Shaping a minibinder against a bacterial nucleotidyltransferase domain

The starting design was an 88-residue helical minibinder that sat with its first and fourth helices against the target, a bacterial polymerase beta nucleotidyltransferase domain-containing protein. All structures and outcomes here are model predictions, untested by experiment.

Target sequence: MPFGLPPKIIDAIQAYFKQYPEVECVKVYGSRAMGTEKPGSDIDLAIFSNQDKTILVGKILGELEELSTPYLFDVTDYAKIEHPPLKDHIDRVGKIIYKKK

Starting binder sequence: DEEVLRRLFAFYDKVKTSGKMDEDELDDILAELVVFAEEYEDDARLSRYISEIYELLELFAETDDEDDRFFILRSIASVARRLRRALR

Computed backbone of the complex, before any changes:
Amino acid sequence: MPFGLPPKIIDAIQAYFKQYPEVECVKVYGSRAMGTEKPGSDIDLAIFSNQDKTILVGKILGELEELSTPYLFDVTDYAKIEHPPLKDHIDRVGKIIYKKK
Amino acid sequence: DEEVLRRLFAFYDKVKTSGKMDEDELDDILAELVVFAEEYEDDARLSRYISEIYELLELFAETDDEDDRFFILRSIASVARRLRRALR
Repeated sequence: MPFGLPPKIIDAIQAYFKQYPEVECVKVYGSRAMGTEKPGSDIDLAIFSNQDKTILVGKILGELEELSTPYLFDVTDYAKIEHPPLKDHIDRVGKIIYKKK
Repeated sequence: DEEVLRRLFAFYDKVKTSGKMDEDELDDILAELVVFAEEYEDDARLSRYISEIYELLELFAETDDEDDRFFILRSIASVARRLRRALR
């Protein structure tokens, strides 16, 4: 299973992000990208947007929590990252879960 | 009664993206967690989550290694998310 997630969960995440044309892609990072996850590990998402759009991380997180899944999410706006170790981690291990066609 | 969790998540988001910690804000959150723990002292599950968050915040403040700081910070957020879900 990609990211240690059932296909139904992956499909739900992809369907969710399709409604936001400003989102160019979404990458999974952290343990689920590295293949070191536990069954209860959080789903860590980095959002890559069109440069001129504000991403409302709190709104996205709240809406993802409403998907009625057992999983917990962390959401980060990639463009807002000033902290080099986090940015380097996402660049090194990040894997696409959603890409705008 | 969940104001401390909102402050904690705001603190987490700022440290995650900037890499910088406000020690006065951390001290305030730690003090609020003590009060929060007293509210739930008879609930072993909630008390354990609150204690874990408190201990991880103290460990984070004392840790200089960036890899260790990264894992500790993510652990804080993970326990805090579980606490928030348990409170619902």

Residues belong to the binder unless identified as the target's. On helix 1, Y12 and K16 engaged target D74, while the backbone of T17 hydrogen-bonded to a target loop. On helix 4, R74, R81 and R82 formed salt bridges with target aspartates, F70 rested on target L86, and R85 lay against target L72.

Trial 1 combined K16→N, F70→W and R85→Y, and the predicted interaction was greatly weakened. The variant could not be placed reliably. K16 had paired with target D74 and hydrogen-bonded to target V75 and T76, a role that short, neutral asparagine probably could not fill, although either new aromatic ring may also have interfered.

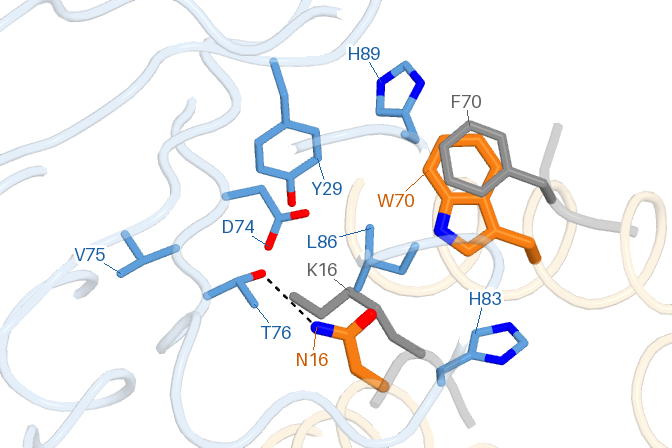
K16→N and F70→W near target D74, T76 and L86, with old side chains gray, new ones orange and target residues blue. Each close-up shows one of several predicted models, with close polar atoms joined by dashes; only those that persist from model to model count as bonds in the text.

Trial 2, R74→M, was classed as neutral for predicted affinity and was not kept. Methionine gave up the salt bridge to target D44 and only grazed that region, while E66 gained contact with target P85. The bridge therefore seemed dispensable.

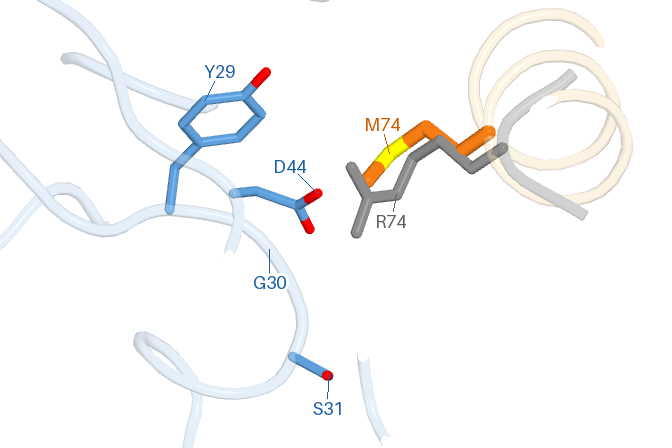
R74→M beside target Y29, G30 and D44.

Trial 3 introduced T17→I, which strengthened predicted binding and became the working design. The backbone hydrogen bonds to target E82 and H83 remained, and isoleucine added packing against target K80 and I81. A larger, nonpolar side chain apparently covered surface that threonine had left unused.

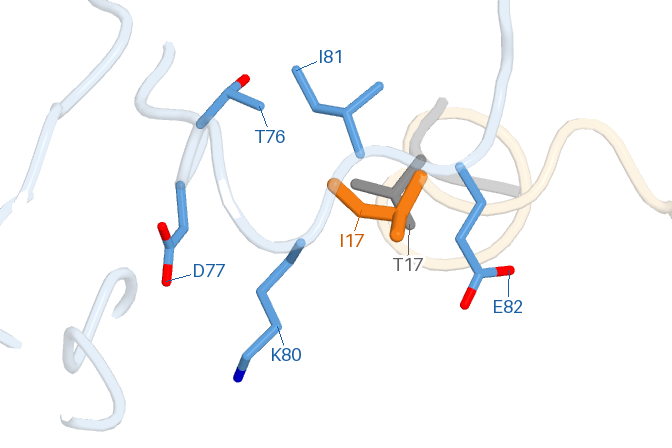
T17→I beside target K80, I81 and E82.

For K16→P in trial 4, the model expected binding to fall sharply. No dependable arrangement emerged. Proline lacks the charged amino group that had reached target D74, and it may also have distorted helix 1.

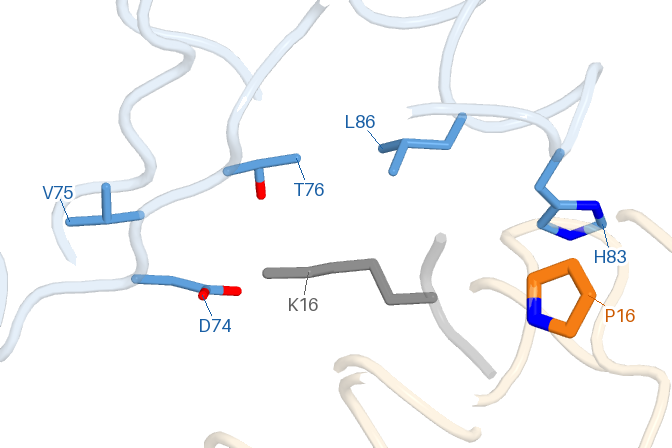
K16→P laid onto the earlier design's pose, near target D74, V75 and T76.

In trial 5, the sequence containing D13→E, K14→R and S18→T was predicted to bind more tightly, and all three helix 1 swaps were kept. The contacts did not explain why. Position 13 still held a negative charge near target D74, position 14 still had no steady partner, and position 18 still only brushed target E82 and H83. Elsewhere, E66 gained packing on target P85, F70 left target L86, and R85 lost a hydrogen bond to the backbone of target Y71.

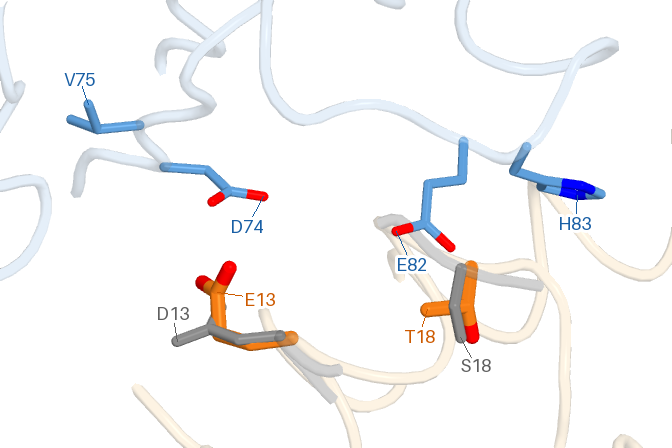
D13→E and S18→T near target D74, E82 and H83.

In trial 6, with Y12→K, R84→M and R85→Q, the modelled interaction was much weaker, and its geometry was uncertain. Previously, Y12 had hydrogen-bonded to target D74, R84 had paired with target E65, and R85 had leaned on target L72. Removing the aromatic ring or either helix 4 arginine could have contributed.

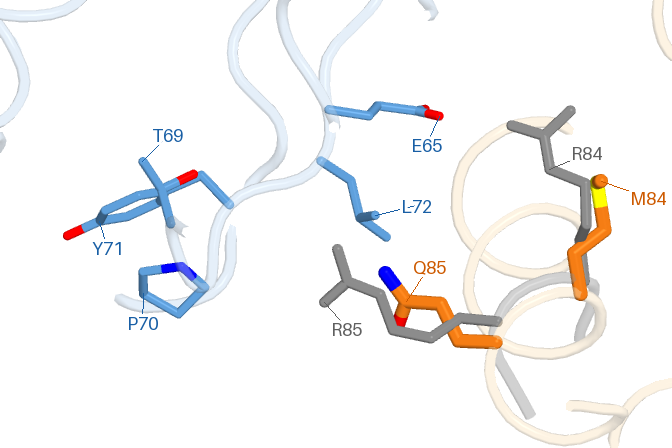
R84→M and R85→Q laid onto the earlier design's pose, near target E65 and L72.

Trial 7, comprising R48→E, F60→L and R74→M, was predicted to be affinity-neutral, so the working design stayed. The two helix 3 positions had no lasting target contact. M74 traded the salt bridge to target D44 for packing against target Y29, and F70 returned to target L86, perhaps compensating for the lost charge pair.

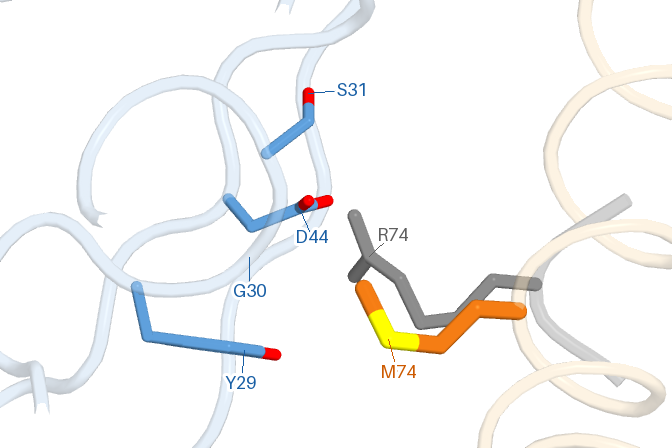
R74→M near target Y29 and D44.

Trial 8 made I17→T, E23→V and R74→M, which greatly weakened predicted binding. Threonine kept the backbone bonds but lost the packing on target I81. Position 23, on helix 2, remained without a partner, and M74 rested against target Y29 and D44. Reversing trial 3 probably explained part of the drop, but E23→V was never tested alone.

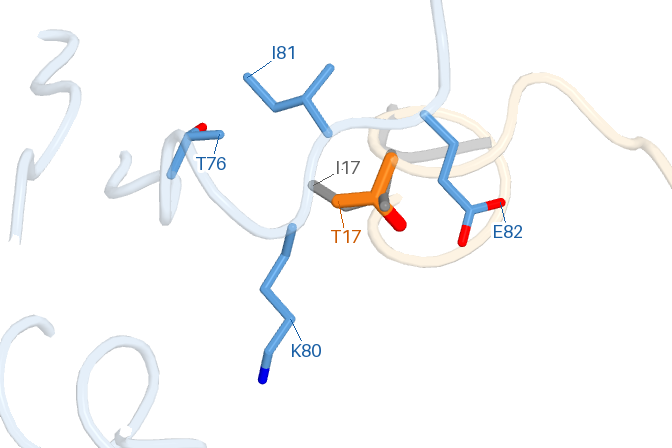
I17→T beside target K80, I81 and E82.

For E13→R, E66→V and R81→M in trial 9, binding was expected to fall steeply. Methionine still touched target L72 and D74 but lost R81's salt bridges to target D42 and D74, a plausible main cause. R13 removed a like-charge pairing without finding a partner, and V66 stayed against target P85. Nearby arginines rearranged, with R74 reaching target D42 and R85 replacing R84 at target E65.

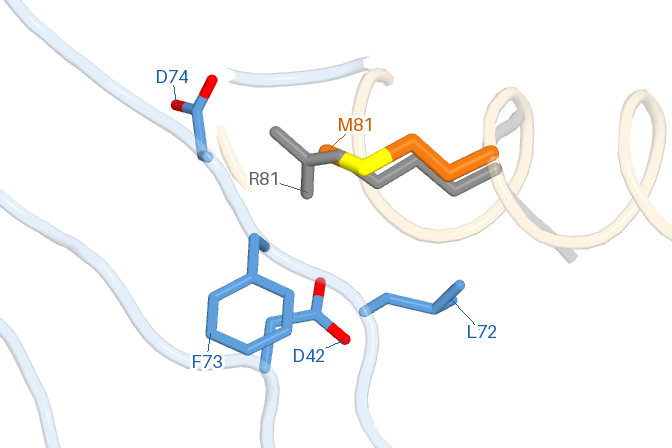
R81→M among target D42, L72 and D74.

In trial 10, the sequence containing E13→R, I17→T and R74→M was computed to bind far more loosely. Again the packing on target I81 vanished, R13 found no steady partner, and M74 replaced a salt bridge with packing. K16 also lost its hydrogen bond to the backbone of target V75. Together with trial 8, this supported the value of I17 without isolating it.

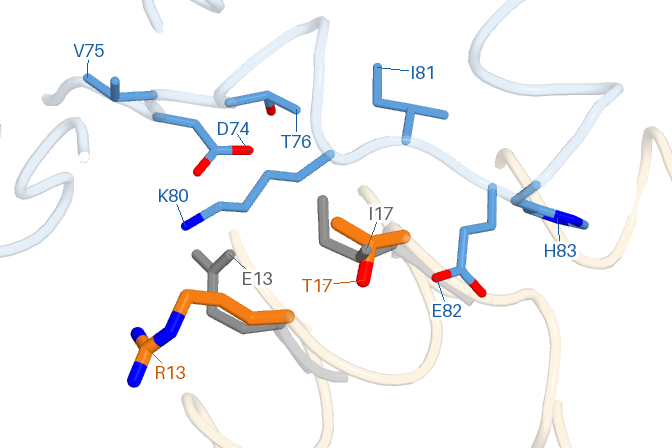
I17→T and E13→R near target D74, I81 and E82.

In trial 11, with K16→Q, G19→S and R82→E, the predicted interaction was severely weakened, and the model found no convincing placement. Glutamine removed the charge facing target D74. R82 had bonded to target D42 and the backbone of target G40, so glutamate there probably turned attraction into repulsion. The effect of the loop swap at 19 could not be separated.

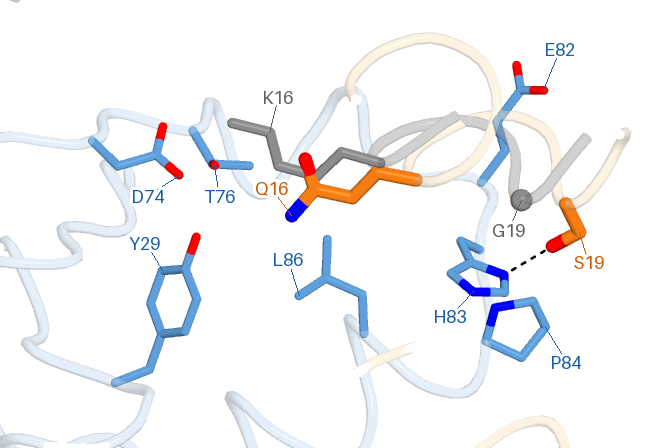
K16→Q and G19→S near target D74, T76 and H83.

Trial 12, F36→L, was classed as neutral for modelled affinity and was set aside. Neither side chain at this helix 2 position steadily touched the target, and the binder apparently tolerated the smaller hydrophobic residue.

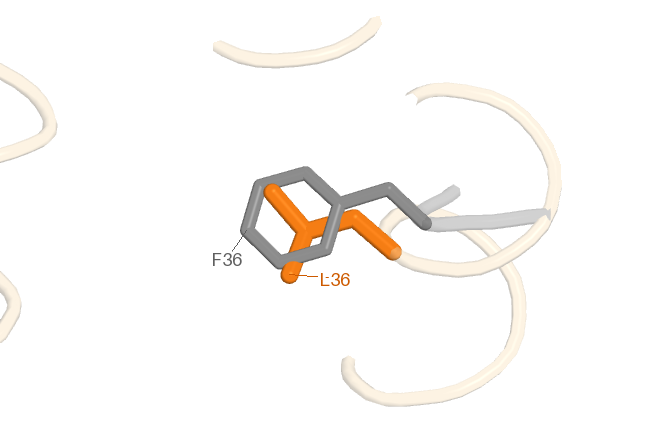
F36→L, with no target residue close enough to be drawn.

Trial 13 introduced K16→I, which strongly weakened predicted binding and left the binder's position unresolved. Isoleucine fits a helix much better than proline, so backbone distortion alone was unlikely to explain both single swaps here. Both removed lysine's reach, charge and side-chain hydrogen bonds, which had suited the target strand from D74 to T76.

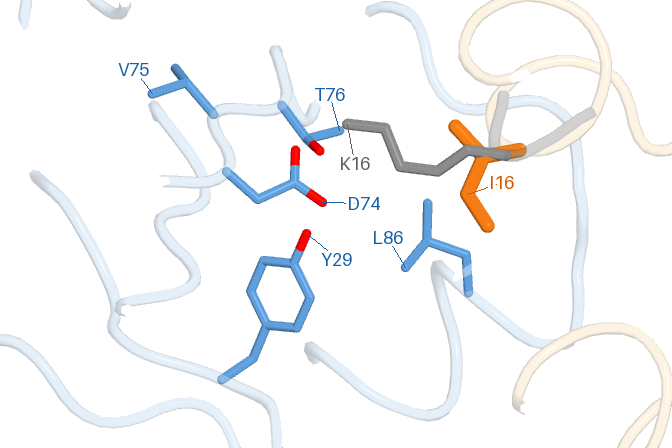
K16→I near target D74, T76 and L86.

For F60→L, A61→G and A77→G in trial 14, the model expected binding to rise, and all three joined the working design. None of these positions on helices 3 and 4 held a target contact before or after. However, F70 regained target L86 and R85 regained the backbone of target Y71, while S78 lost a hydrogen bond to target D42. Smaller side chains may have let the helices settle differently, though no single swap could be credited.

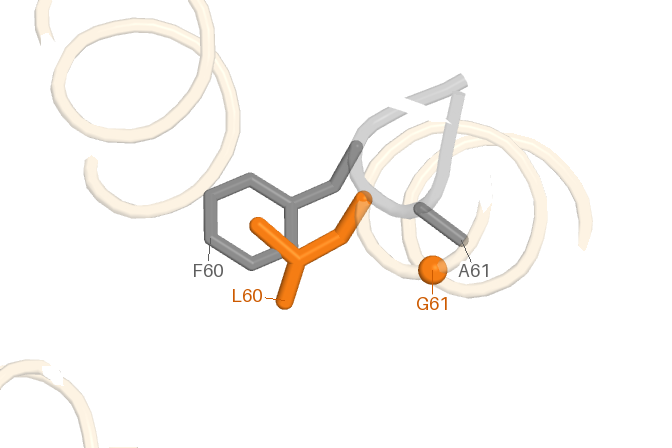
F60→L and A61→G, with no target residue near enough to be drawn.

In trial 15, the sequence containing G19→S, R85→K and R88→K was predicted to bind more loosely. Serine gained packing on target H83, but both salt bridges to target E65 disappeared, as did R85's hydrogen bond to target Y71. Since charge was conserved, arginine's longer reach and broader hydrogen-bonding group may have mattered.

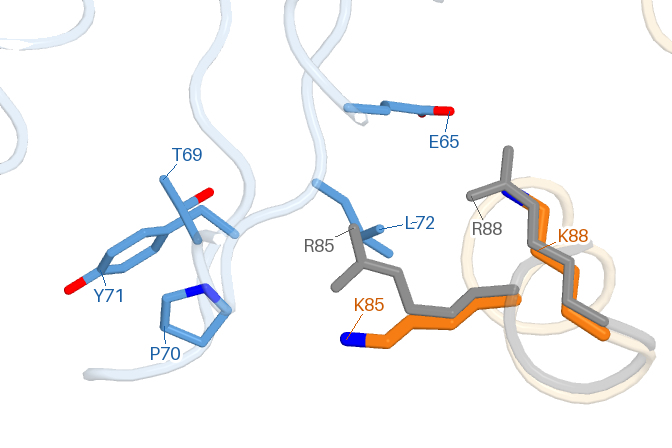
R85→K and R88→K near target E65, Y71 and L72.

In trial 16, with Y12→H, K16→I and S78→A, the computed interaction was far weaker, and no reliable complex emerged. S78 had only skimmed target D42, whereas Y12 and K16 had both held target D74. Given trial 13, losing the lysine could have been enough.

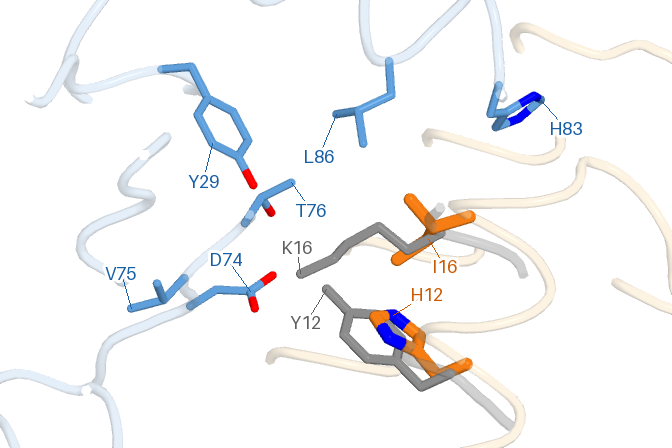
K16→I and Y12→H laid onto the earlier design's pose, near target D74 and T76.

Trial 17, comprising E13→M, R74→F and S78→N, was predicted to be strongly affinity-reducing. M13 scarcely met the target, F74 exchanged the bridge to target D44 for packing on target Y29, and N78 hydrogen-bonded to target D42. Meanwhile, K16 lost its bond to target V75 and gained one to target Y29. The new contacts may have come at the cost of displacing that lysine.

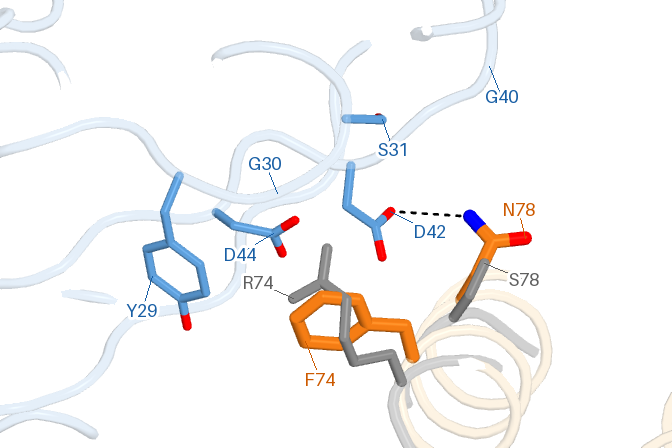
R74→F and S78→N near target Y29, D42 and D44.

Trial 18 made Y12→H, E66→Y and R88→N, which greatly weakened predicted binding. The shorter histidine lost contact with target D74, and asparagine lost the salt bridge to target E65. These losses apparently outweighed Y66's added packing on target H83 and a restored bond from S78 to target D42.

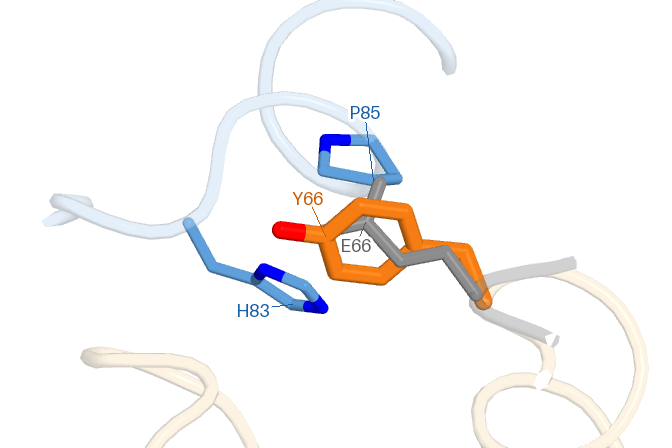
E66→Y beside target H83 and P85.

The best design came from trial 14 and carried D13→E, K14→R, T17→I, S18→T, F60→L, A61→G and A77→G. It was predicted to bind far better than the start, with a confidently modelled interface.

Final binder sequence: DEEVLRRLFAFYERVKITGKMDEDELDDILAELVVFAEEYEDDARLSRYISEIYELLELLGETDDEDDRFFILRSIGSVARRLRRALR

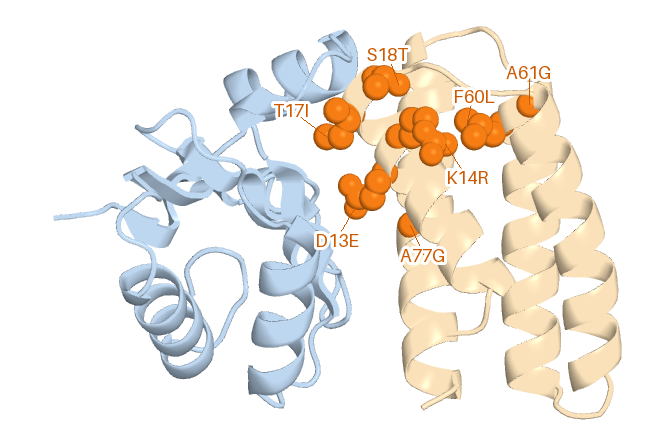
The final complex, with the target pale blue, the binder pale orange and side chains that differ from the start as orange spheres.

Overall, the predictions favored long, positive side chains facing the target's acidic residues, with nonpolar packing alongside. The clearest evidence supported lysine at 16, reaching target D74, and isoleucine at 17, covering target K80 and I81. Combined swaps suggested keeping tyrosine at 12 for target D74, arginines at 81 and 82 for target D42, and arginines at 85 and 88 for target E65. F70 supplied aromatic packing against target P85, L86 and H89, position 74 tolerated methionine, and smaller residues at 60, 61 and 77 helped as a group. The predictions argued against replacing K16 or returning to threonine at 17 and, less certainly, against neutralizing R81, reversing the charge of R82 or shortening R85 and R88 to lysine.